# Shaping a minibinder for a bacterial NTF2 family protein

A phenylalanine lies among the strands of this target, a bacterial nuclear transport factor 2 family protein, with a long loop running nearby. A 74-residue minibinder is modelled against this surface, mainly through its first two helices. All structures and binding outcomes here are computational estimates, and none has been measured.

Target sequence: MVKQRDTLTSLSQGSAHEAGRSNETDQQREANRALVAQVHEALFTGHDVSVLDSGFSPDFIEHSPLVKDGLAGLRQLVSDCPDMRHEAVRVLADGNLVAIHGRFTGLAETPLVGFDIYRVAHGRIIEHWDGLVPEAPPNVSGHTQLDGTIGPGEDGAEANRTFITRFFT

Starting binder: MDVILEFINMVLKEYKNDPWFAMNILGQFLRQQAKNIPPEVRKQAKEILEKAQKDPGLLEEHKKEIEELKKILS

Modelled complex:
């Protein structure tokens, strides 16, 4: 019997729905982006553990060294960190993967910055990884761990503010 | 495909919209996480960077950074 997670591969093989796949794939990508952004905010800033039931798969796999066993571990982490907040700077989505770039406060002794990476299947989060480091001052070329710039303004006073076009959250 | 490779590709796709953000993120990630990447995945990540290095859309300012990141992955 084929696993339900593999149904997308078999569905690609010959229906009219498959002929429209790129448009449906874009819609699914944007739905994945919205799901992850909303759940991530609700969980880590809103402390709403009900999203663990509504937004995550029962088969969810957690890879973060900060979290013990899966959904129970995430519930415990939120309980242990009542002042935790997350500021999302950017949300990237590609296929079934969504990455949130931002800053945690109230999770560790110092602010942490980096990425939370989520995989989505069937409208639910099924896996999570993170890459977080202590927040640091700007590097020798003046870039921060959270900035981004468009164009060649980085050598002097013209880099005084990073103005970037943000994509959807 | 390993999620690390998927993430690297995702960041590189962002390069066309925000080259300095994409390179800053890629550089920070790899400098901090390369030691945790299995050798076979590091080889594949280097191949992705080699392909990106040949892209005519790559700014000259970023060629040296990609060389450094390839060394970190070695």
């Amino acid at each position: 019997m084929v696993k339900q997670r593999d149904t997308l591969t078999s569905l690609s093989q010959g229906s009219a729905h498959e002929a429209g796949r790129s448009n449906e794939t874009d819609q699914q990508r944007e739905a994945n982006r919205a799901l992850v952004a909303q759940v991530h905010e609700a969980l880590f800033t809103g402390h709403d553990v009900s999203v663990l039931d509504s937004g995550f798969s029962p088969d969810f796999i957690e890879h973060s060294p900060l979290v013990k066993d899966g959904l129970a571990g995430l519930r415990q982490l939120v309980s242990d960190c009542p002042d935790m907040r997350h500021e999302a700077v950017r949300v990237l989505a590609d296929g079934n993967l969504v990455a949130i770039h931002g800053r945690f406060t109230g999770l560790a002794e110092t602010p942490l910055v980096g990425f939370d990476i989520y995989r989505v299947a069937h409208g639910r989060i099924i896996e999570h990884w993170d890459g977080l480091v202590p927040e640091a001052p700007p590097n020798v070329s003046g870039h921060t761990q959270l900035d981004g710039t468009i164009g060649p303004g980085e050598d002097g006073a013209e880099a005084n503010r990073t103005f970037i076009t943000r994509f959807f959250t | 495909m390993d999620v690390i490779l998927e993430f690297i590709n995702m960041v590189l796709k962002e390069y066309k919209n925000d080259p300095w953000f994409a390179m800053n993120i890629l550089g920070q990630f790899l400098r901090q996480q390369a030691k945790n990447i299995p050798p076979e995945v590091r080889k594949q990540a280097k191949e992705i960077l080699e392909k990106a290095q040949k892209d005519p859309g790559l700014l000259e300012e970023h060629k040296k950074e990609i060389e450094e990141l390839k060394k970190i992955l070695s």

That phenylalanine is the target's F115. Each variant mutates the running best, initially the starting binder, and is compared with it.

## 1. Positions 17 and 25

Problem: What follows from N to I at loop position 17 and I to N at position 25 in helix 2?

Solution: The variant ranks lower. Position 17 has no steady contact either way. I25 packs against the target's H101 and F115; N25 still meets F115 but hydrogen-bonds to H101, and the pose shifts. Lost hydrophobic packing may be the cost, though neither mutation is tested alone.

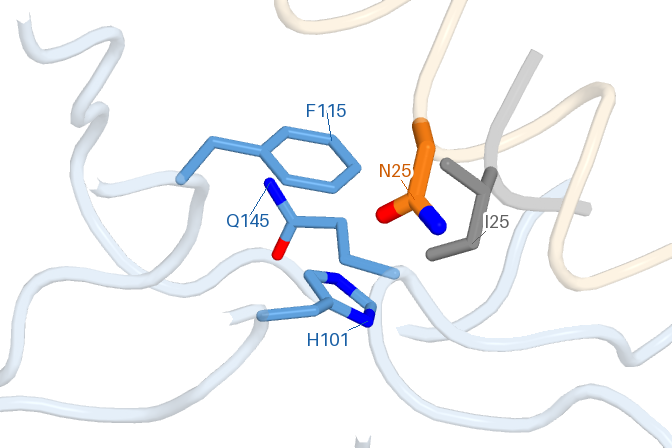
I to N at position 25 beside H101, F115 and Q145, with the old side chain gray, the new one orange and target residues blue. The close-ups each come from a single predicted structure, whose polar contacts are dashed; the text counts only contacts that most of the models share.

## 2. Position 7

Problem: How does F to A at position 7, in helix 1, fare?

Solution: Predicted affinity is far lower. F7 rests on the target's A99, F115 and I117, whereas alanine only grazes L97 and I117. The binder shifts, and its F29 moves onto F115 and I117, apparently a poor substitute for the ring that filled this hydrophobic patch.

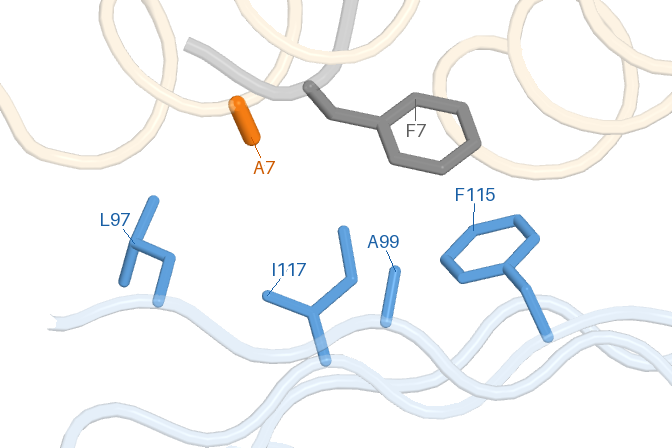
F to A at position 7, with target L97, A99, F115 and I117.

## 3. Positions 18 and 21

Problem: What about D to Y at loop position 18 with F to Y at position 21 in helix 2?

Solution: The pair is predicted to be neutral, so the running best stays. Y18 gives up aspartate's salt bridge to the target's R90 and hydrogen bond to T149, resting on P152 instead. Y21 keeps R90 and trades H101 and G148 for T149 and D155. Gains and losses may cancel in the shifted pose.

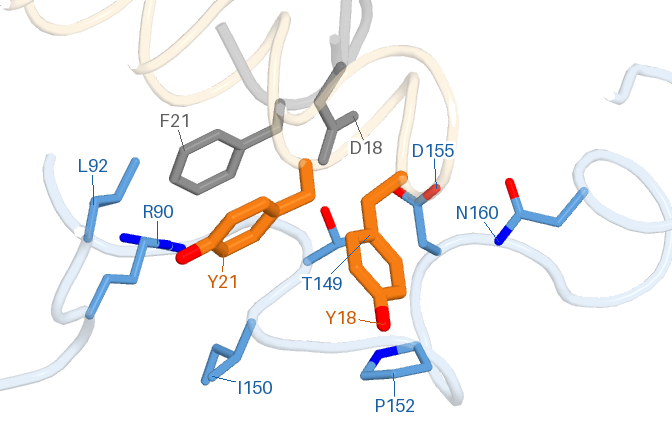
Tyrosines replacing D18 and F21, with target R90, T149, P152 and D155.

## 4. Positions 7 and 24

Problem: What comes of F to L at position 7 and N to I at position 24 in helix 2?

Solution: This variant ranks far lower. Leucine retains only I117 of the target patch under F7. I24 leans on the target's G148 but cannot make asparagine's hydrogen bonds to T144 and D147. Either loss could matter.

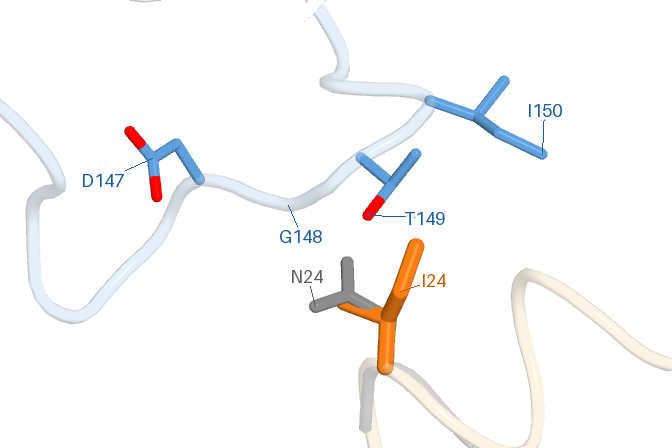
N to I at position 24 near target D147, G148 and T149, with the old binder laid onto the new pose.

## 5. Positions 3 and 7

Problem: How does helix 1 respond to V to A at position 3 and F to W at position 7?

Solution: The pair is predicted to be strongly deleterious, and the model cannot place the binder reliably. V3 had touched the target's L97 and W129. Alanine may be too short for that, or tryptophan too bulky for F7's patch.

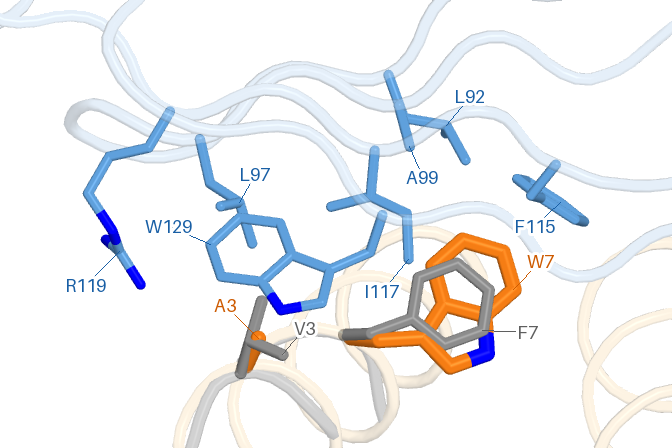
V to A at position 3 and F to W at position 7, laid onto the earlier pose near target L97, F115, I117 and W129.

## 6. Positions 3 and 21

Problem: What do V to W at position 3 and F to M at position 21 bring?

Solution: The variant ranks higher and becomes the running best. W3 keeps the target's W129 and reaches I117 in place of L97, plausibly covering more hydrophobic surface. Flexible M21 keeps R90 and G148 but leaves H101. As the pose shifts, binder Y15 meets L92 and F29 meets F115. The mutations share the credit.

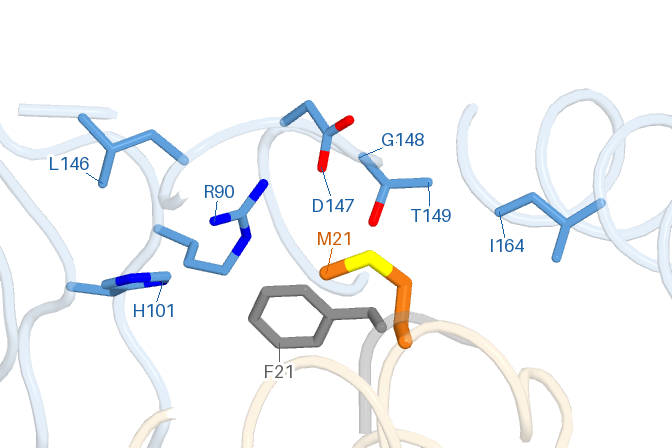
F to M at position 21, with target R90, H101 and G148.

## 7. Positions 10 and 20

Problem: What happens with M to R at position 10 in helix 1 and W to D at position 20 in helix 2?

Solution: Predicted affinity is much lower, and no dependable pose emerges. M10 had nestled among the target's L92, A93, D94, L97 and A99, and W20 against H143, I164 and F168. Charges probably suit these largely nonpolar spots poorly, though their effects cannot be separated.

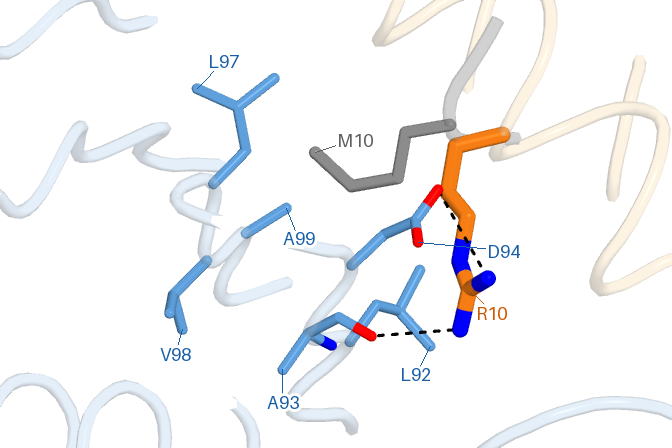
M to R at position 10, with target L92, A93, D94, L97 and A99.

## 8. Positions 7 and 20

Problem: Where do F to V at position 7 and W to F at position 20 lead?

Solution: Together they are predicted to be very harmful. V7 still touches the target's F115 and I117 but misses A99. F20 leaves tryptophan's partners for F163, and the shifted binder loses E6's salt bridge to R119. Both smaller side chains may underfill their sites.

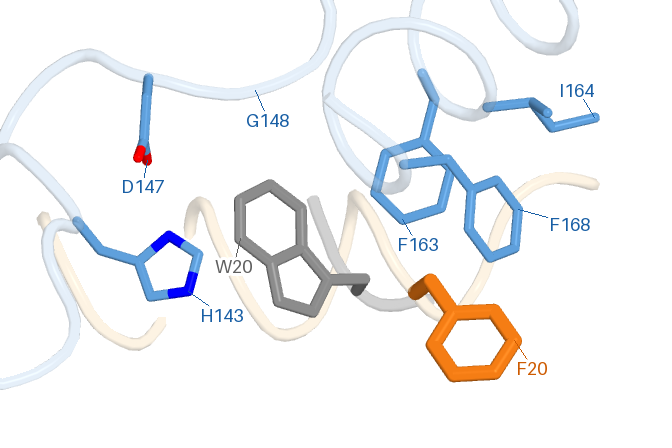
W to F at position 20, with target H143, F163, I164 and F168.

## 9. Positions 59 and 61

Problem: In a later binder loop, what is the effect of L to M at position 59 and E to M at position 61?

Solution: The variant ranks lower. Position 59 makes no steady contact before or after, while M61 loses glutamate's touch on the target's F168. The pose shifts, but these sparse contacts explain little.

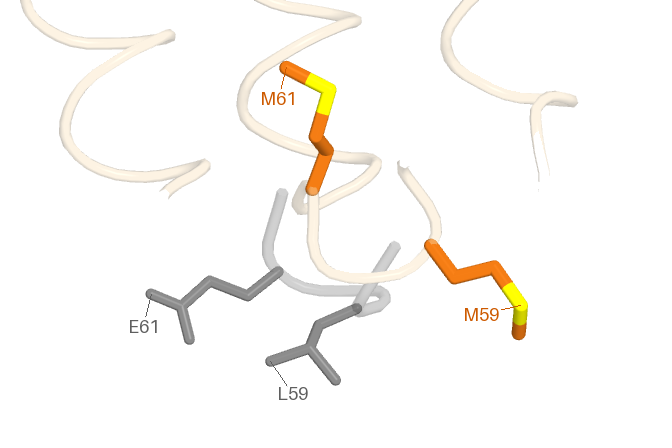
L to M at position 59 and E to M at position 61, with the old binder laid onto the new pose and no target residue close enough to draw.

## 10. Position 18

Problem: How does D to N at position 18 compare?

Solution: It is predicted to be deleterious. Both residues merely brush the target's T149, so the contacts offer no explanation. Charge alone is an uncertain answer, since variant 3 also removed it, in an earlier design, without a net cost.

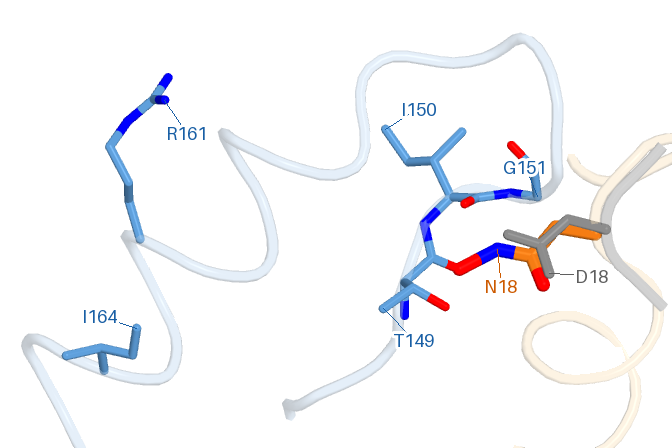
D to N at position 18, with target T149, I150 and R161.

## 11. Position 24

Problem: What does N to H at position 24 do?

Solution: The mutation is predicted to be beneficial and joins the running best. N24 now only skims the target's D147. Histidine packs against Q145 and D147 and hydrogen-bonds to the backbone of both, so its compact polar ring seems to fit this loop. Binder D18 also gains a hydrogen bond to T149.

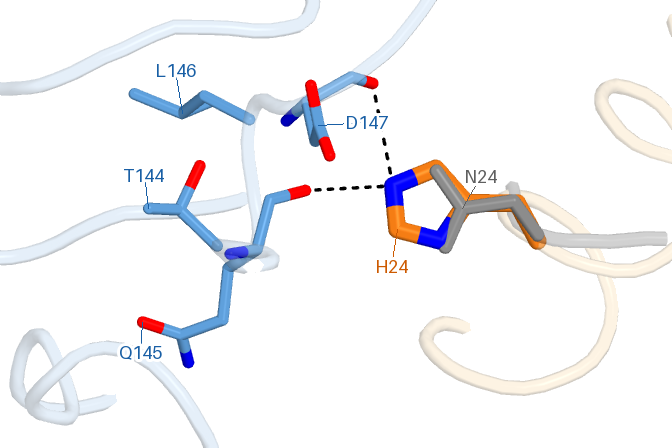
N to H at position 24, with target T144, Q145, L146 and D147.

## 12. Positions 4 and 32

Problem: What results from I to T at position 4 in helix 1 and Q to M at position 32 in helix 2?

Solution: Predicted affinity is higher, and both mutations carry forward. Neither residue at position 4 steadily touches the target. Q32 reaches only V133, while M32 adds F115 and G131, and binder Q28 gains a hydrogen bond to H101. Methionine's wider nonpolar contact is a plausible cause, but it is not isolated.

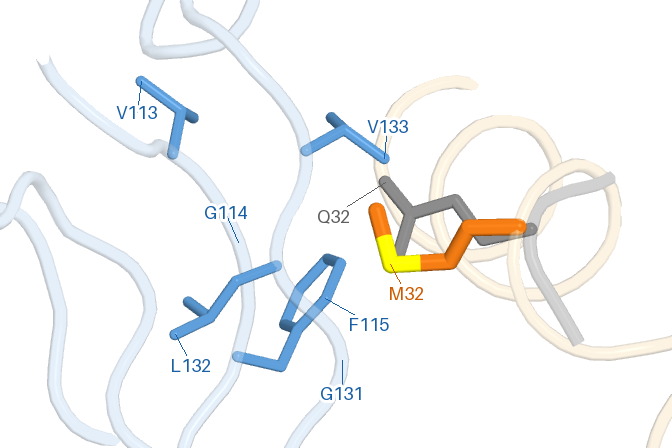
Q to M at position 32, with target F115, G131 and V133.

## 13. Positions 17 and 28

Problem: How about N to G at position 17 with Q to E at position 28 in helix 2?

Solution: The variant ranks about the same and is not kept. Position 17 still lacks a steady partner. E28 packs on the target's F115 and Q145 as glutamine does, but drops the hydrogen bonds to H101 and Q145, suggesting that packing matters more here.

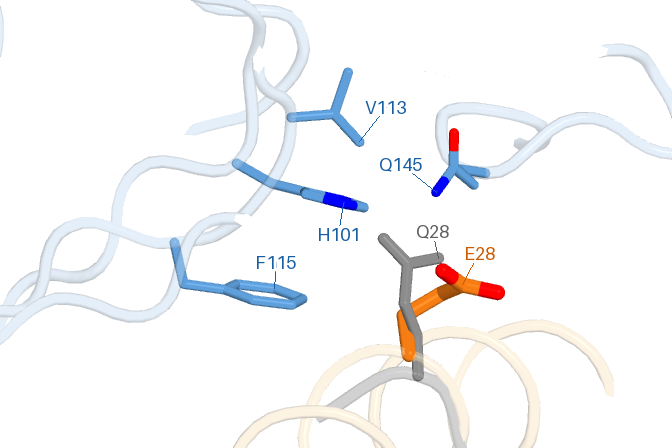
Q to E at position 28, with target H101, F115 and Q145.

## 14. Position 29

Problem: What follows from F to L at position 29 in helix 2?

Solution: The variant ranks far lower. Leucine still touches the target's F115, but binder I25 loses H101, and Q28 loses both H101 and F115. The aromatic ring may help seat helix 2 against the strands.

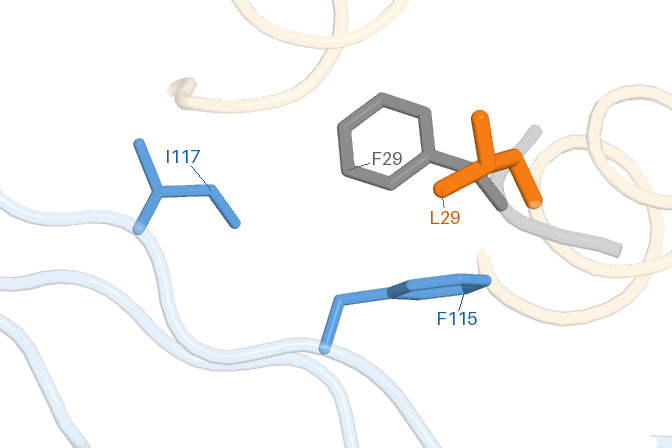
F to L at position 29, with target F115 and I117.

## 15. Position 24

Problem: How does H to Y at position 24 fare?

Solution: It is predicted to be strongly harmful. Tyrosine keeps the target's Q145 but moves a backbone hydrogen bond from D147 to T144. Binder W20 loses H143 and D147, and I25 loses H101. The longer ring probably disturbs its neighbours' fit.

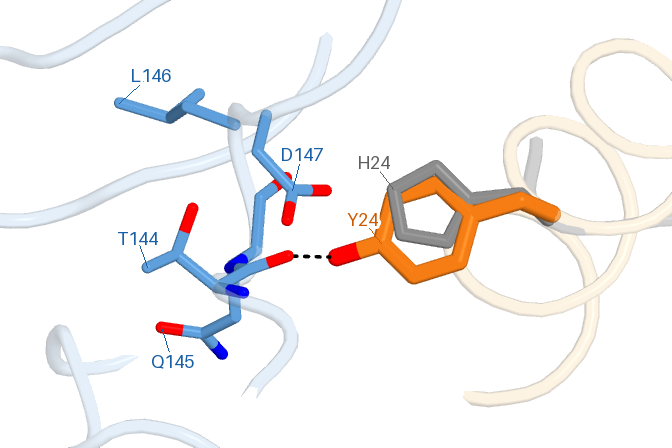
H to Y at position 24, with target T144, Q145 and D147.

## What this target wants

The best design is variant 12, carrying W3, T4, M21, H24 and M32. It ranks far higher than the start, with a confidently predicted interface.

Final binder: MDWTLEFINMVLKEYKNDPWMAMHILGQFLRMQAKNIPPEVRKQAKEILEKAQKDPGLLEEHKKEIEELKKILS

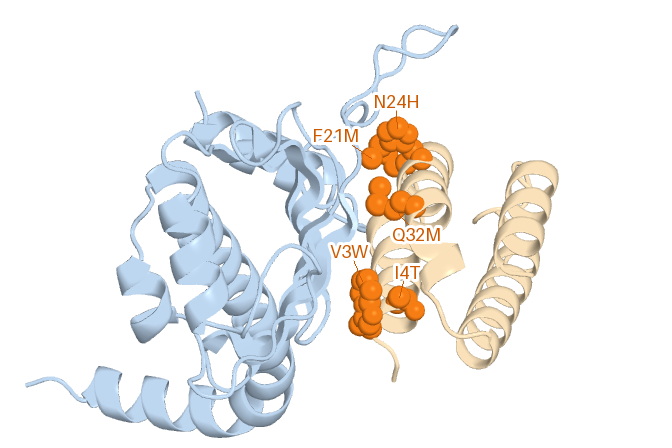
The final complex, with the target pale blue, the binder pale orange and side chains that differ from the start as orange spheres.

The predictions favor hydrophobic cover of the target's strands around F115 and I117. Binder F7 and F29 have the clearest support, since shrinking either alone is very costly. Evidence from paired mutations also favors large nonpolar side chains at W3, M10, W20, M21, I25 and M32.

Along the target's loop, the predictions favor histidine at position 24, hydrogen-bonded to the backbone of Q145 and D147. At the rim, binder E6 and K13 form salt bridges with R119 and D94, though neither is tested by mutation.

They argue against smaller side chains at positions 7 and 29, tyrosine at 24, asparagine at 18 and, less certainly, charges at 10 and 20 or a polar residue at 25.